# Mutating a nanobody against zebrafish Lrrc39

The nanobody covered a patch of loops on leucine-rich repeat-containing protein 39 (Lrrc39) from Danio rerio. This surface was largely polar, with aspartates and glutamates interspersed among arginines, neutral polar residues and a few hydrophobic side chains.

Target sequence: MTGVTVCCGTVNSIKALWETRIKKTKDDLKKEKEQKDRRAVGRLTGAWEDRIILAKLKEKIVTEEGRVILRIEKEEWKTLPPALVQLSQIQEWQLHRIGLQRIPRFISSFQSLIVLDLSRNSVTEIPKEIGKLTRLRELLLSYNRVSYVPEELGCCENLEKLELAMNRDLDELPTQLSNLKKLSHLDLSMNQFTTIPDCVVNLPSLEWLDMGSNILETLPDNIHRMEKLHTLWLPRNELEYLPDNISRMKSLDTLVLSKNKLRDIPPLMEGMSNLRFVNFRDNPLTYDVTLPDLNEDVEEEENDREMFGREFMNFYIQEARKRGSQNFTSVLNVMLEGVSETA

Starting nanobody: EVQVVESGGGLVQPGGSLRLSCAASGFTFSRYSYAMAWYRQAPGNQHERVAIITSGGSTNYPDSVKGRFTISRDNAKNTGYLQMNSLKSEDTAVYYCAARVWGEGYRPEYDYWGQGTQVTVSS

Folding the sequences together gives this model.
């Protein structure tokens, strides 16, 4: 609309109309140019932002002992930008306390990854693309919110260390985890496991297992299949008894059972010659025993010997045999007493 | 103040069924990681855990009740349940509801126990 009411035939009115039309045409051309410029600036701004983000990421890269490491700590990155794939040569991610909420699906582009350390974040899901990382040796996701482990993790055939401590809703693992032939270190502490999963018992190379602060009530009878296990952490569970087959764990060096509900110690554990560190503290053991005083120079506090160590364990087993025999003198169950004494 | 209260106990004949309820108050189940369990105690015995359900919904039962007992919960009602079928005389006990609640982060954890409800399986 010209904004000018044209009355009949004056030269000034016609001139005003033409001037209005000329101005409108200029305004339209100016708008068109501004829109083209905004699109061009938007395109340049996007490319500039990608370059800035990539430059920031490159500043987080360090080289240590021949490894290329992405290290970010205590800086908020709720998500990781796709531009990161341009740095797919990175061999370690060390991303701590960055508030990361998701492992990106583009993780599969990082075929050189050996260590993926995402400890102390807010990760809720391990993507199935994790299974593409066949060179991965360490996956560290402790102090996150993972409630489910995908079966594709079993495809990480070089994985040696898996940490999932303090993922407080985690209560099961996929059966395919037993495919991890090189897994030697597994931390499942501070979760909600009610049993040791069969896939864990079937890990052929496992040397170190922590399942402390779970809700275990029993251990599997086939626990002795863990032939290479030398360290077993089970504090703060609800274990009421140990299976007799625990005595067949020939590699077991360290066994922590503090703060459970154990009433007795299997007598055959007396023969576990490799067991150097064993902790029974804070269990309701049936018999109250006190180690005899030693003539040698004993520098430990008396409490340090209570319910702790092989000396206590063996003494308890011997005392339980004596007192158990006295309790059965008038009962027909002589066979149970004989089995306990001859084992 | 957090409390758990059992209900639904009583006298039942062998082969019968009962459904126990465990009502929680003083916290909202949906805001916390928790496990809920049922224990029973016959006179002169220790507590026996007969069912547990985790925050993720996994369940576990001892062989003595497996297949006969089912634990469940309704987080909207802050209530857990124990369905007991095919009851036997050896199931006679006081049944206790227990909840283990994990606080913010990984510390501290708290155990809450109910007062117990009597279940008697007899003619």
């Amino acid at each position: 609309m010209t904004g000018v009411t044209v009355c009949c035939g004056t030269v000034n009115s016609i001139k005003a109309l033409w001037e209005t039309r000329i101005k409108k045409t200029k305004d339209d051309l100016k708008k068109e140019k501004e829109q083209k410029d905004r699109r061009a600036v938007g395109r340049l701004t996007g490319a500039w932002e990608d370059r800035i983000i990539l430059a920031k990421l490159k500043e987080k890269i360090v080289t240590e002992e021949g490894r290329v490491i992405l290290r970010i700590e205590k800086e908020e990155w709720k998500t990781l930008p796709p531009a990161l794939v341009q740095l797919s040569q990175i061999q370690e991610w060390q991303l701590h306390r960055i508030g990361l909420q998701r492992i990106p699906r583009f993780i599969s582009s990082f075929q050189s990854l050996i260590v993926l350390d995402l400890s102390r974040n807010s990760v809720t899901e391990i993507p199935k693309e994790i299974g593409k990382l066949t060179r991965l040796r360490e996956l560290l996701l402790s102090y996150n919110r993972v409630s489910y482990v995908p079966e594709e993790l079993g495809c990480c055939e070089n994985l040696e260390k898996l940490e999932l401590a303090m993922n407080r809703d985690l209560d099961e693992l996929p059966t395919q985890l037993s495919n991890l032939k090189k897994l030697s270190h597994l931390d499942l502490s501070m979760n909600q496991f009610t049993t040791i999963p069969d896939c864990v018992v079937n890990l052929p190379s496992l040397e170190w297992l922590d399942m402390g602060s779970n809700i275990l009530e029993t251990l599997p009878d086939n626990i002795h299949r863990m032939e290479k296990l030398h360290t077993l952490w089970l504090p703060r569970n609800e274990l009421e008894y140990l299976p007799d087959n625990i005595s067949r764990m020939k590699s077991l060096d360290t066994l922590v059972l503090s703060k459970n509900k154990l009433r007795d110690i299997p007598p055959l554990m007396e023969g576990m010659s490799n067991l150097r560190f064993v902790n029974f503290r804070d269990n309701p053991l049936t018999y109250d025993v006190t180690l005899p005083d030693l003539n040698e120079d004993v520098e430990e506090e008396e409490n340090d010997r209570e319910m702790f160590g092989r000396e206590f364990m063996n003494f308890y087993i011997q005392e339980a045999r004596k007192r158990g025999s006295q309790n059965f003198t008038s009962v027909l169950n002589v066979m149970l007493e004989g089995v306990s004494e001859t084992a | 103040e957090v409390q758990v209260v059992e209900s639904g106990g009583g006298l039942v004949q062998p082969g019968g069924s009962l459904r126990l309820s465990c009502a929680a108050s003083g916290f909202t189940f949906s805001r916390y990681s928790y496990a809920m369990a049922w224990y029973r105690q016959a006179p002169g015995n220790q507590h026996e855990r007969v069912a547990i359900i985790t925050s993720g919904g996994s369940t576990n039962y001892p062989d003595s009740v497996k297949g006969r007992f089912t634990i469940s919960r309704d987080n909207a009602k802050n209530t857990g349940y124990l369905q007991m079928n095919s009851l036997k005389s050896e199931d006679t006990a006081v049944y206790y509801c227990a909840a283990r609640v994990w606080g913010e982060g990984y510390r501290p954890e708290y155990d809450y126990w109910g007062q117990g409800t009597q279940v008697t399986v007899s003619s």

Every structure described here, and every gain, loss or absence of effect, was a computational estimate rather than a measurement. Residues are numbered sequentially along each chain, not by an antibody scheme.

At the start, the binder's CDR1 and CDR2 loops lay around target Arg168, Asp169, Asp171 and Gln192. Its framework reached target Glu217 and Glu238, while CDR3 Trp102 rested against target Gln192 and Ile215. Each design was made from the parent sequence, meaning the best one so far, and all mutations were in the binder.

1. Val101Thr added a hydroxyl at a CDR3 position that had no stable contact with the target. It was predicted to be harmless but no help, and the parent sequence was kept. The mutant could not be placed on the target with confidence, so no structural explanation was available.

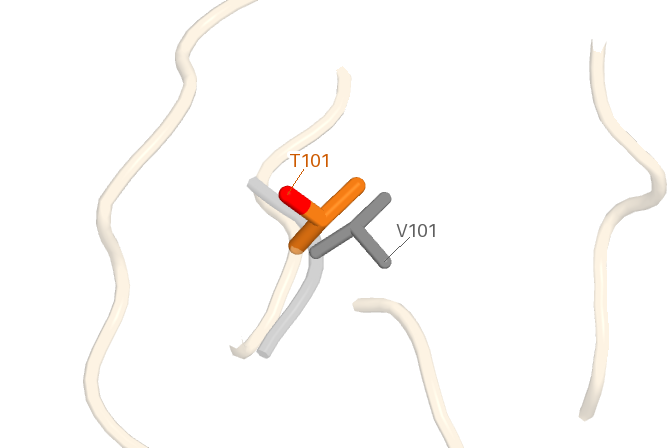
Val101Thr is shown with the old side chain gray and the new one orange; target residues, blue in close-ups, were too distant to draw here. Each close-up shows one of several predicted models, with close polar atoms joined by dashes; the text goes by what most predictions agree on, which may be fewer bonds.

2. Arg31Ser+Gly56Lys+Arg107Trp changed a residue in each CDR. Neither arginine had engaged the target, and Gly56 had only grazed target Asp169 and Asp171. This design was predicted to bind far more tightly and became the parent sequence. Lys56 lay against both aspartates and hydrogen-bonded to the backbone of target Ser147, Trp107 met target Met190, and Ser31 stayed free. A positive charge beside acidic residues plausibly helped, although this design alone could not apportion the credit.

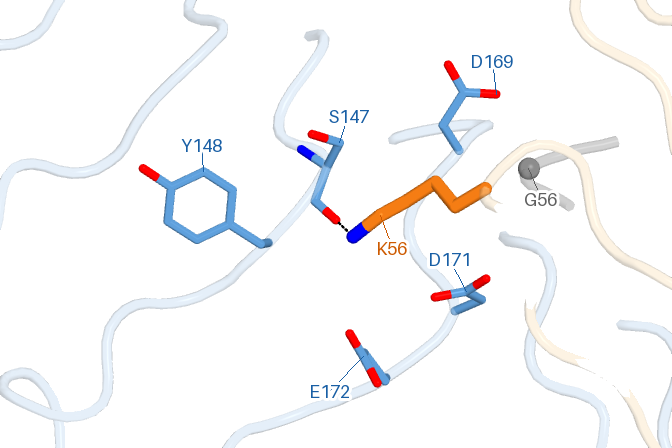
Gly56Lys is shown with target Ser147, Asp169, Asp171 and Glu172.

3. Trp107Arg restored the original CDR3 residue, replacing the ring that had rested on target Met190. Affinity was expected to stay about level, and the parent sequence stood. Arg107 found no lasting partner, while binder Ser31 and Ser33 gained hydrogen bonds to target Arg168. The tryptophan therefore seemed dispensable, pointing to Lys56 or Ser31 as the source of the earlier gain.

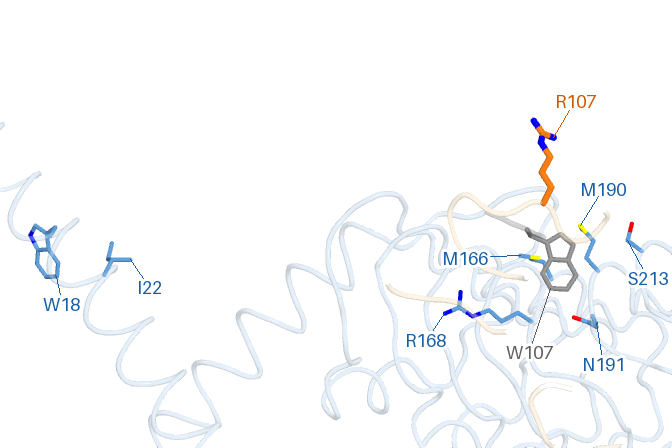
Trp107Arg is shown with target Met166, Arg168 and Met190.

4. Trp107Tyr put a smaller aromatic ring in place of the same tryptophan on target Met190. The result was neither a better nor a poorer predicted binder and was not carried forward. The pose shifted, with Tyr107 against target Met166 and Arg168, and binder Glu104 salt-bridged to target Arg145. Position 107 appeared to tolerate quite different side chains.

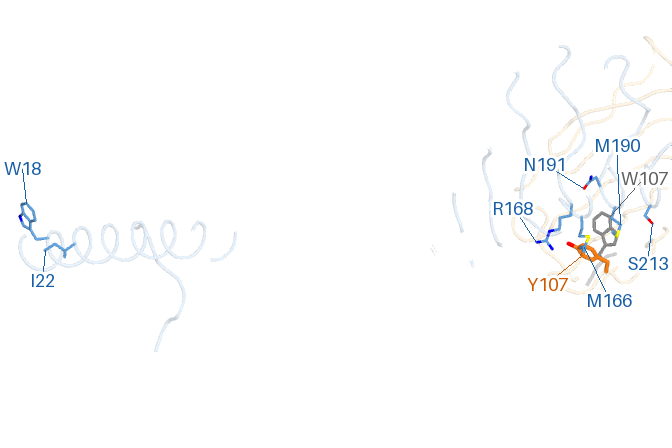
Trp107Tyr is shown near target Met166, Arg168 and Met190.

5. Pro62Lys+Val101Tyr altered a framework proline that had brushed target Glu217 and the unengaged CDR3 valine. The pair was expected to enhance affinity and entered the parent sequence. Lys62 formed salt bridges with target Glu217 and Glu240, whereas Tyr101 made no persistent contact. Charge pairing at this second acidic patch was the likelier explanation, though an indirect effect of the tyrosine remained possible.

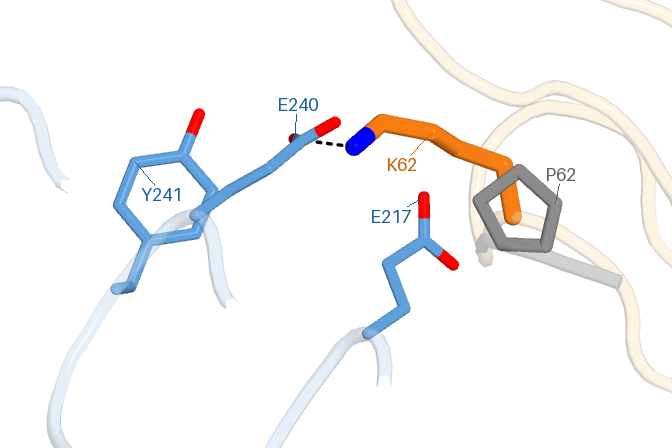
Pro62Lys is shown with target Glu217, Glu240 and Tyr241.

6. Ser31Thr+Thr54Tyr enlarged a free CDR1 serine and a CDR2 threonine that had hydrogen-bonded to target Asp171 and nestled against it and Gln192. The design was predicted to bind far more weakly and was discarded. No reliable pose emerged. A bulky ring may not have fitted where the small threonine sat, but the mutations were not tested separately.

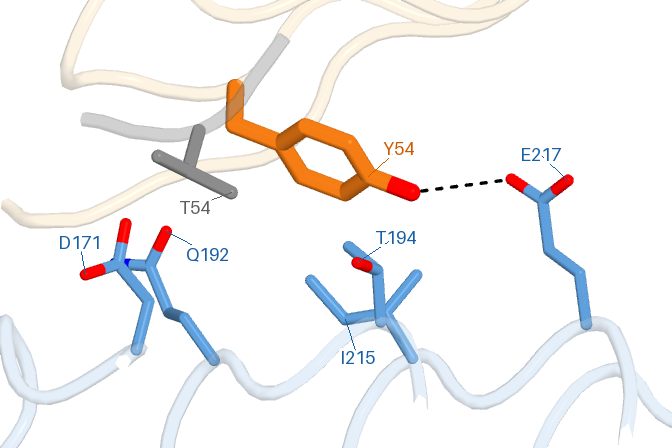
Thr54Tyr is shown with target Asp171, Gln192, Thr194 and Ile215.

7. Tyr32Gly+Lys62Pro+Trp107Arg removed an unengaged CDR1 ring, the lysine paired with target Glu217 and Glu240, and a tryptophan that by then touched target Met190, Ser213 and Arg236. Together they were predicted to be harmless, without displacing the parent sequence. Pro62 only skimmed target Glu217, and Gly32 and Arg107 had no regular partners. Elsewhere, binder Lys56 gained a salt bridge to target Glu172 and binder Trp102 a hydrogen bond to the backbone of target Asn191, which may have offset the losses.

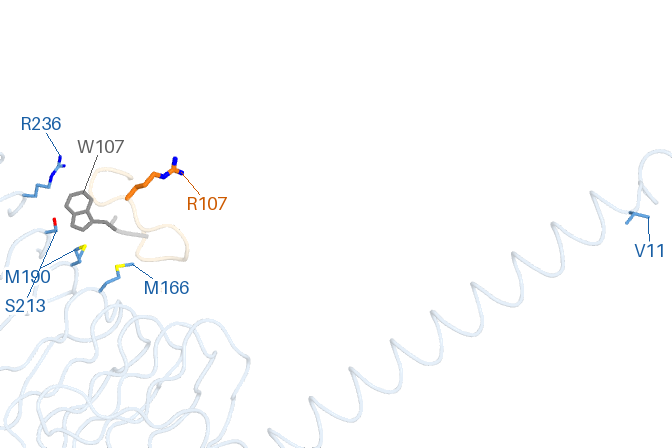
Trp107Arg is shown with target Met190, Ser213 and Arg236.

8. Ser58Asn+Gly103Ser replaced a CDR2 serine hydrogen-bonded to target Asp171 and a CDR3 glycine at the edge of target Arg168. Predicted affinity hardly moved, so neither mutation was kept. Asn58 preserved the hydrogen bond and leaned on the aspartate, while Ser103 remained peripheral. Among other shifts, binder Lys56 gained a salt bridge to target Glu172 and binder Arg100 lost its bridge to target Glu238, suggesting an even trade.

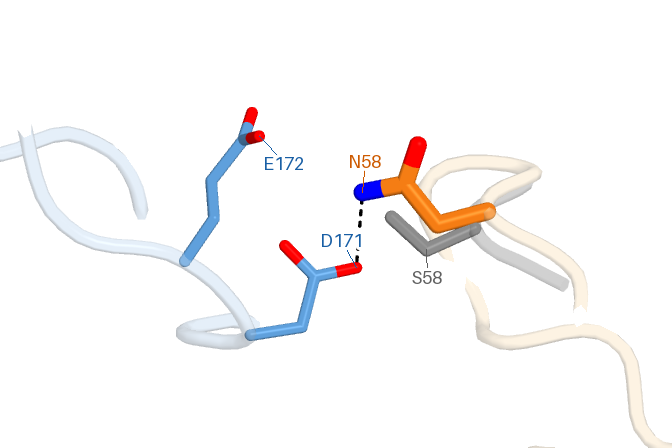
Ser58Asn is shown beside target Asp171 and Glu172.

9. Ser31Arg+Lys62Pro+Trp107Arg restored three starting residues. Ser31 had been free, Lys62 had bridged target Glu217 and Glu240, and Trp107 had covered target Met190, Ser213 and Arg236. This was a poorer predicted binder, and the parent sequence remained. None of the restored residues held a steady contact. Losing the salt bridges probably mattered, but design 7 had tolerated the same mutations at 62 and 107, so the cost seemed to depend on CDR1 as well.

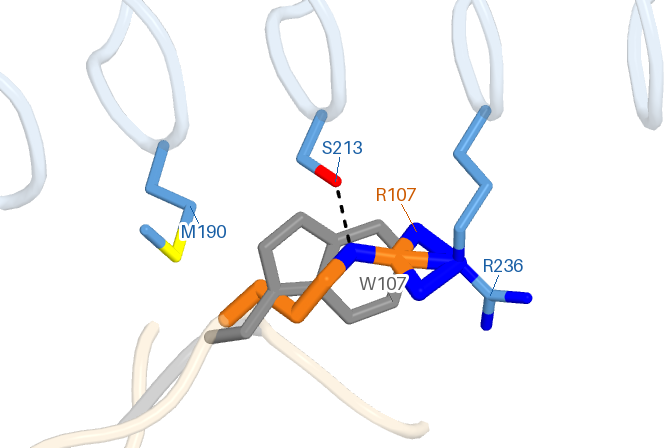
Trp107Arg is shown with target Met190, Ser213 and Arg236, the old binder overlaid on the new pose.

10. Tyr32Gly+Gly105Tyr+Trp107Tyr redistributed aromatic rings in CDR1 and CDR3. Tyr32 had lacked a stable partner, Gly105 had lightly touched target Met166 and Arg168, and Trp107 had lain on target Met190, Ser213 and Arg236. The combination was predicted to be helpful and became the parent sequence. None of the new residues contacted the target consistently, but binder Ser33 gained a hydrogen bond to target Arg168, and binder Trp102 gained one to the backbone of target Asn191. The loops may have settled differently, as direct contacts at the mutated positions did not explain the gain.

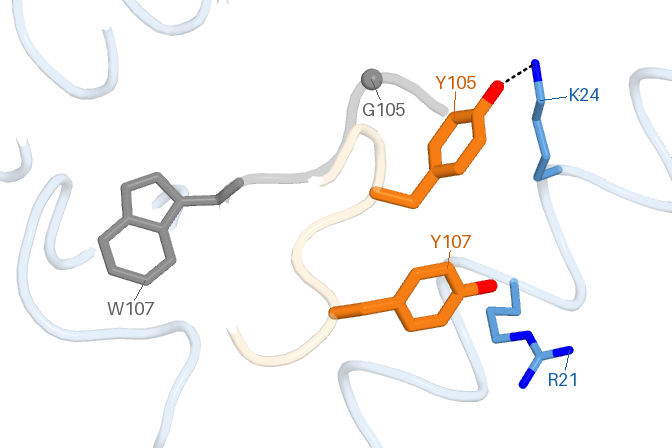
Trp107Tyr and Gly105Tyr are shown with target Arg21 and Lys24, the old binder overlaid on the new pose.

11. Lys62Pro+Tyr106Gly removed the lysine paired with target Glu217 and Glu240, along with a CDR3 ring that had no firm contact in this parent sequence. The mutations were expected to reduce affinity slightly and were dropped. Pro62 barely reached target Glu217, and Gly106 grazed target Leu29 and Met166. The missing salt bridges offered the simplest explanation.

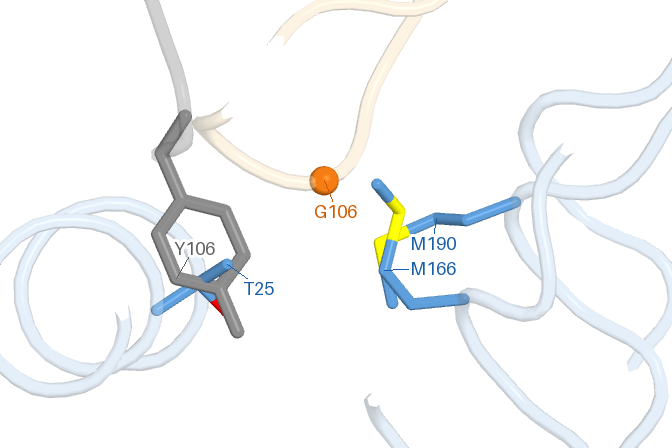
Tyr106Gly is shown with target Thr25, Met166 and Met190, the old binder overlaid on the new pose.

12. Thr54Ser+Lys56Ser+Tyr107Glu shortened two CDR2 side chains and made an unengaged CDR3 position acidic. Thr54 had contacted target Asp171 and Gln192, while Lys56 had touched target Ser147 and Asp169 and formed a salt bridge with Asp171. The design was predicted to bind much more weakly and was rejected. Ser54 kept the threonine's contacts, Ser56 hydrogen-bonded to target Asp171 and the Asp169 backbone, and Glu107 stayed free. Binder Ser33 and Trp102 lost the hydrogen bonds gained in design 10. Neutral serine probably could not replace lysine's charge and reach, although a glutamate near an acid-rich surface, or the smaller residue at 54, may also have contributed.

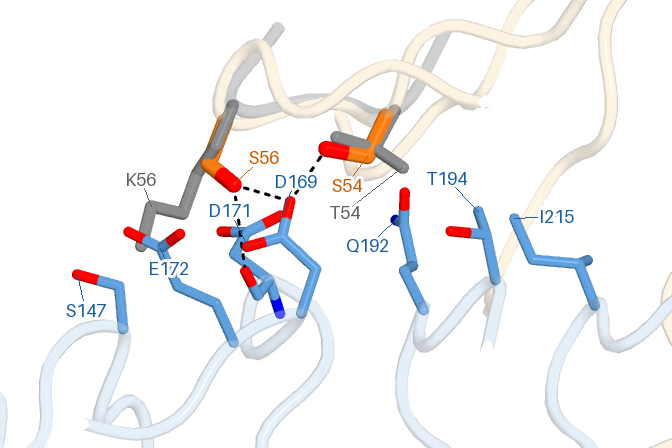
Lys56Ser and Thr54Ser are shown with target Ser147, Asp169, Asp171 and Gln192.

13. Asn60Lys placed a positive charge where a CDR2 asparagine had rested on target Thr194. It was predicted to bind about as tightly as the parent sequence, which was retained. Lys60 touched the same threonine without forming a salt bridge, and new CDR3 contacts with target Arg168 and Asn214 brought no evident benefit. Added positive charge apparently needed an acidic partner to be useful.

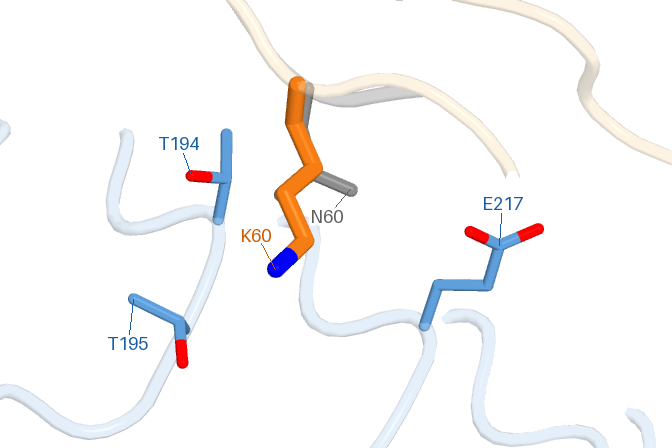
Asn60Lys is shown with target Thr194, Thr195 and Glu217.

14. Tyr106Gly alone removed the CDR3 ring that lacked a stable target contact. It was predicted to be harmless but was not adopted. Gly106 only brushed target Met166 and Met190. This suggested that the slight loss in design 11 had come from Lys62Pro.

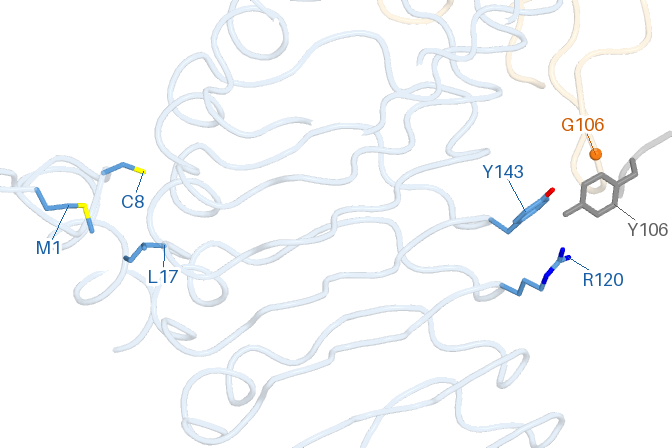
Tyr106Gly is shown with target Leu17, Arg120 and Tyr143.

Design 10 was the best overall, a far better predicted binder than the start, with a confidently modelled interface. It carried Arg31Ser+Tyr32Gly+Gly56Lys+Pro62Lys+Val101Tyr+Gly105Tyr+Arg107Tyr.

Final sequence: EVQVVESGGGLVQPGGSLRLSCAASGFTFSSGSYAMAWYRQAPGNQHERVAIITSKGSTNYKDSVKGRFTISRDNAKNTGYLQMNSLKSEDTAVYYCAARYWGEYYYPEYDYWGQGTQVTVSS

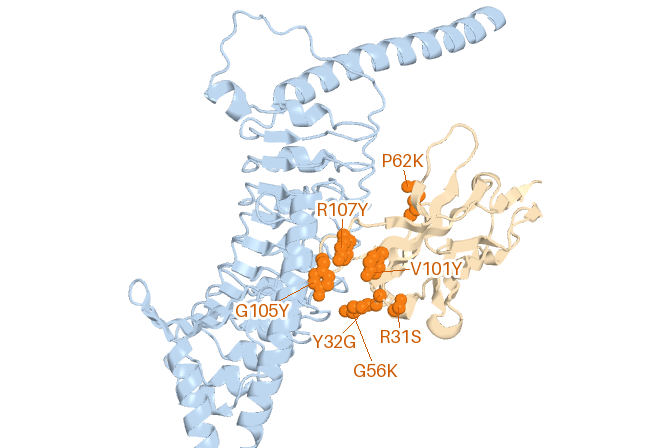
The final complex is shown with the target pale blue, the binder pale orange and side chains that differ from the start as orange spheres.

For this target, the predictions favored long, positive side chains next to acidic residues: binder Lys56 at target Asp169 and Asp171 and, more modestly, binder Lys62 at target Glu217 and Glu240. Small polar binder residues at 33, 54, 55 and 58 supplied hydrogen bonds around target Arg168, Asp169, Asp171 and Gln192. Binder Tyr39, Arg49 and Arg100 engaged target Glu238, and the hydrophobic binder residues Ile52 and Trp102 covered target Ile215, although these five were never varied. Binder positions 106 and 107 did not require aromatic rings. The predictions argued against a bulky residue at 54 and against losing Lys56 while adding negative charge, with the caution that both warnings came from combined mutations.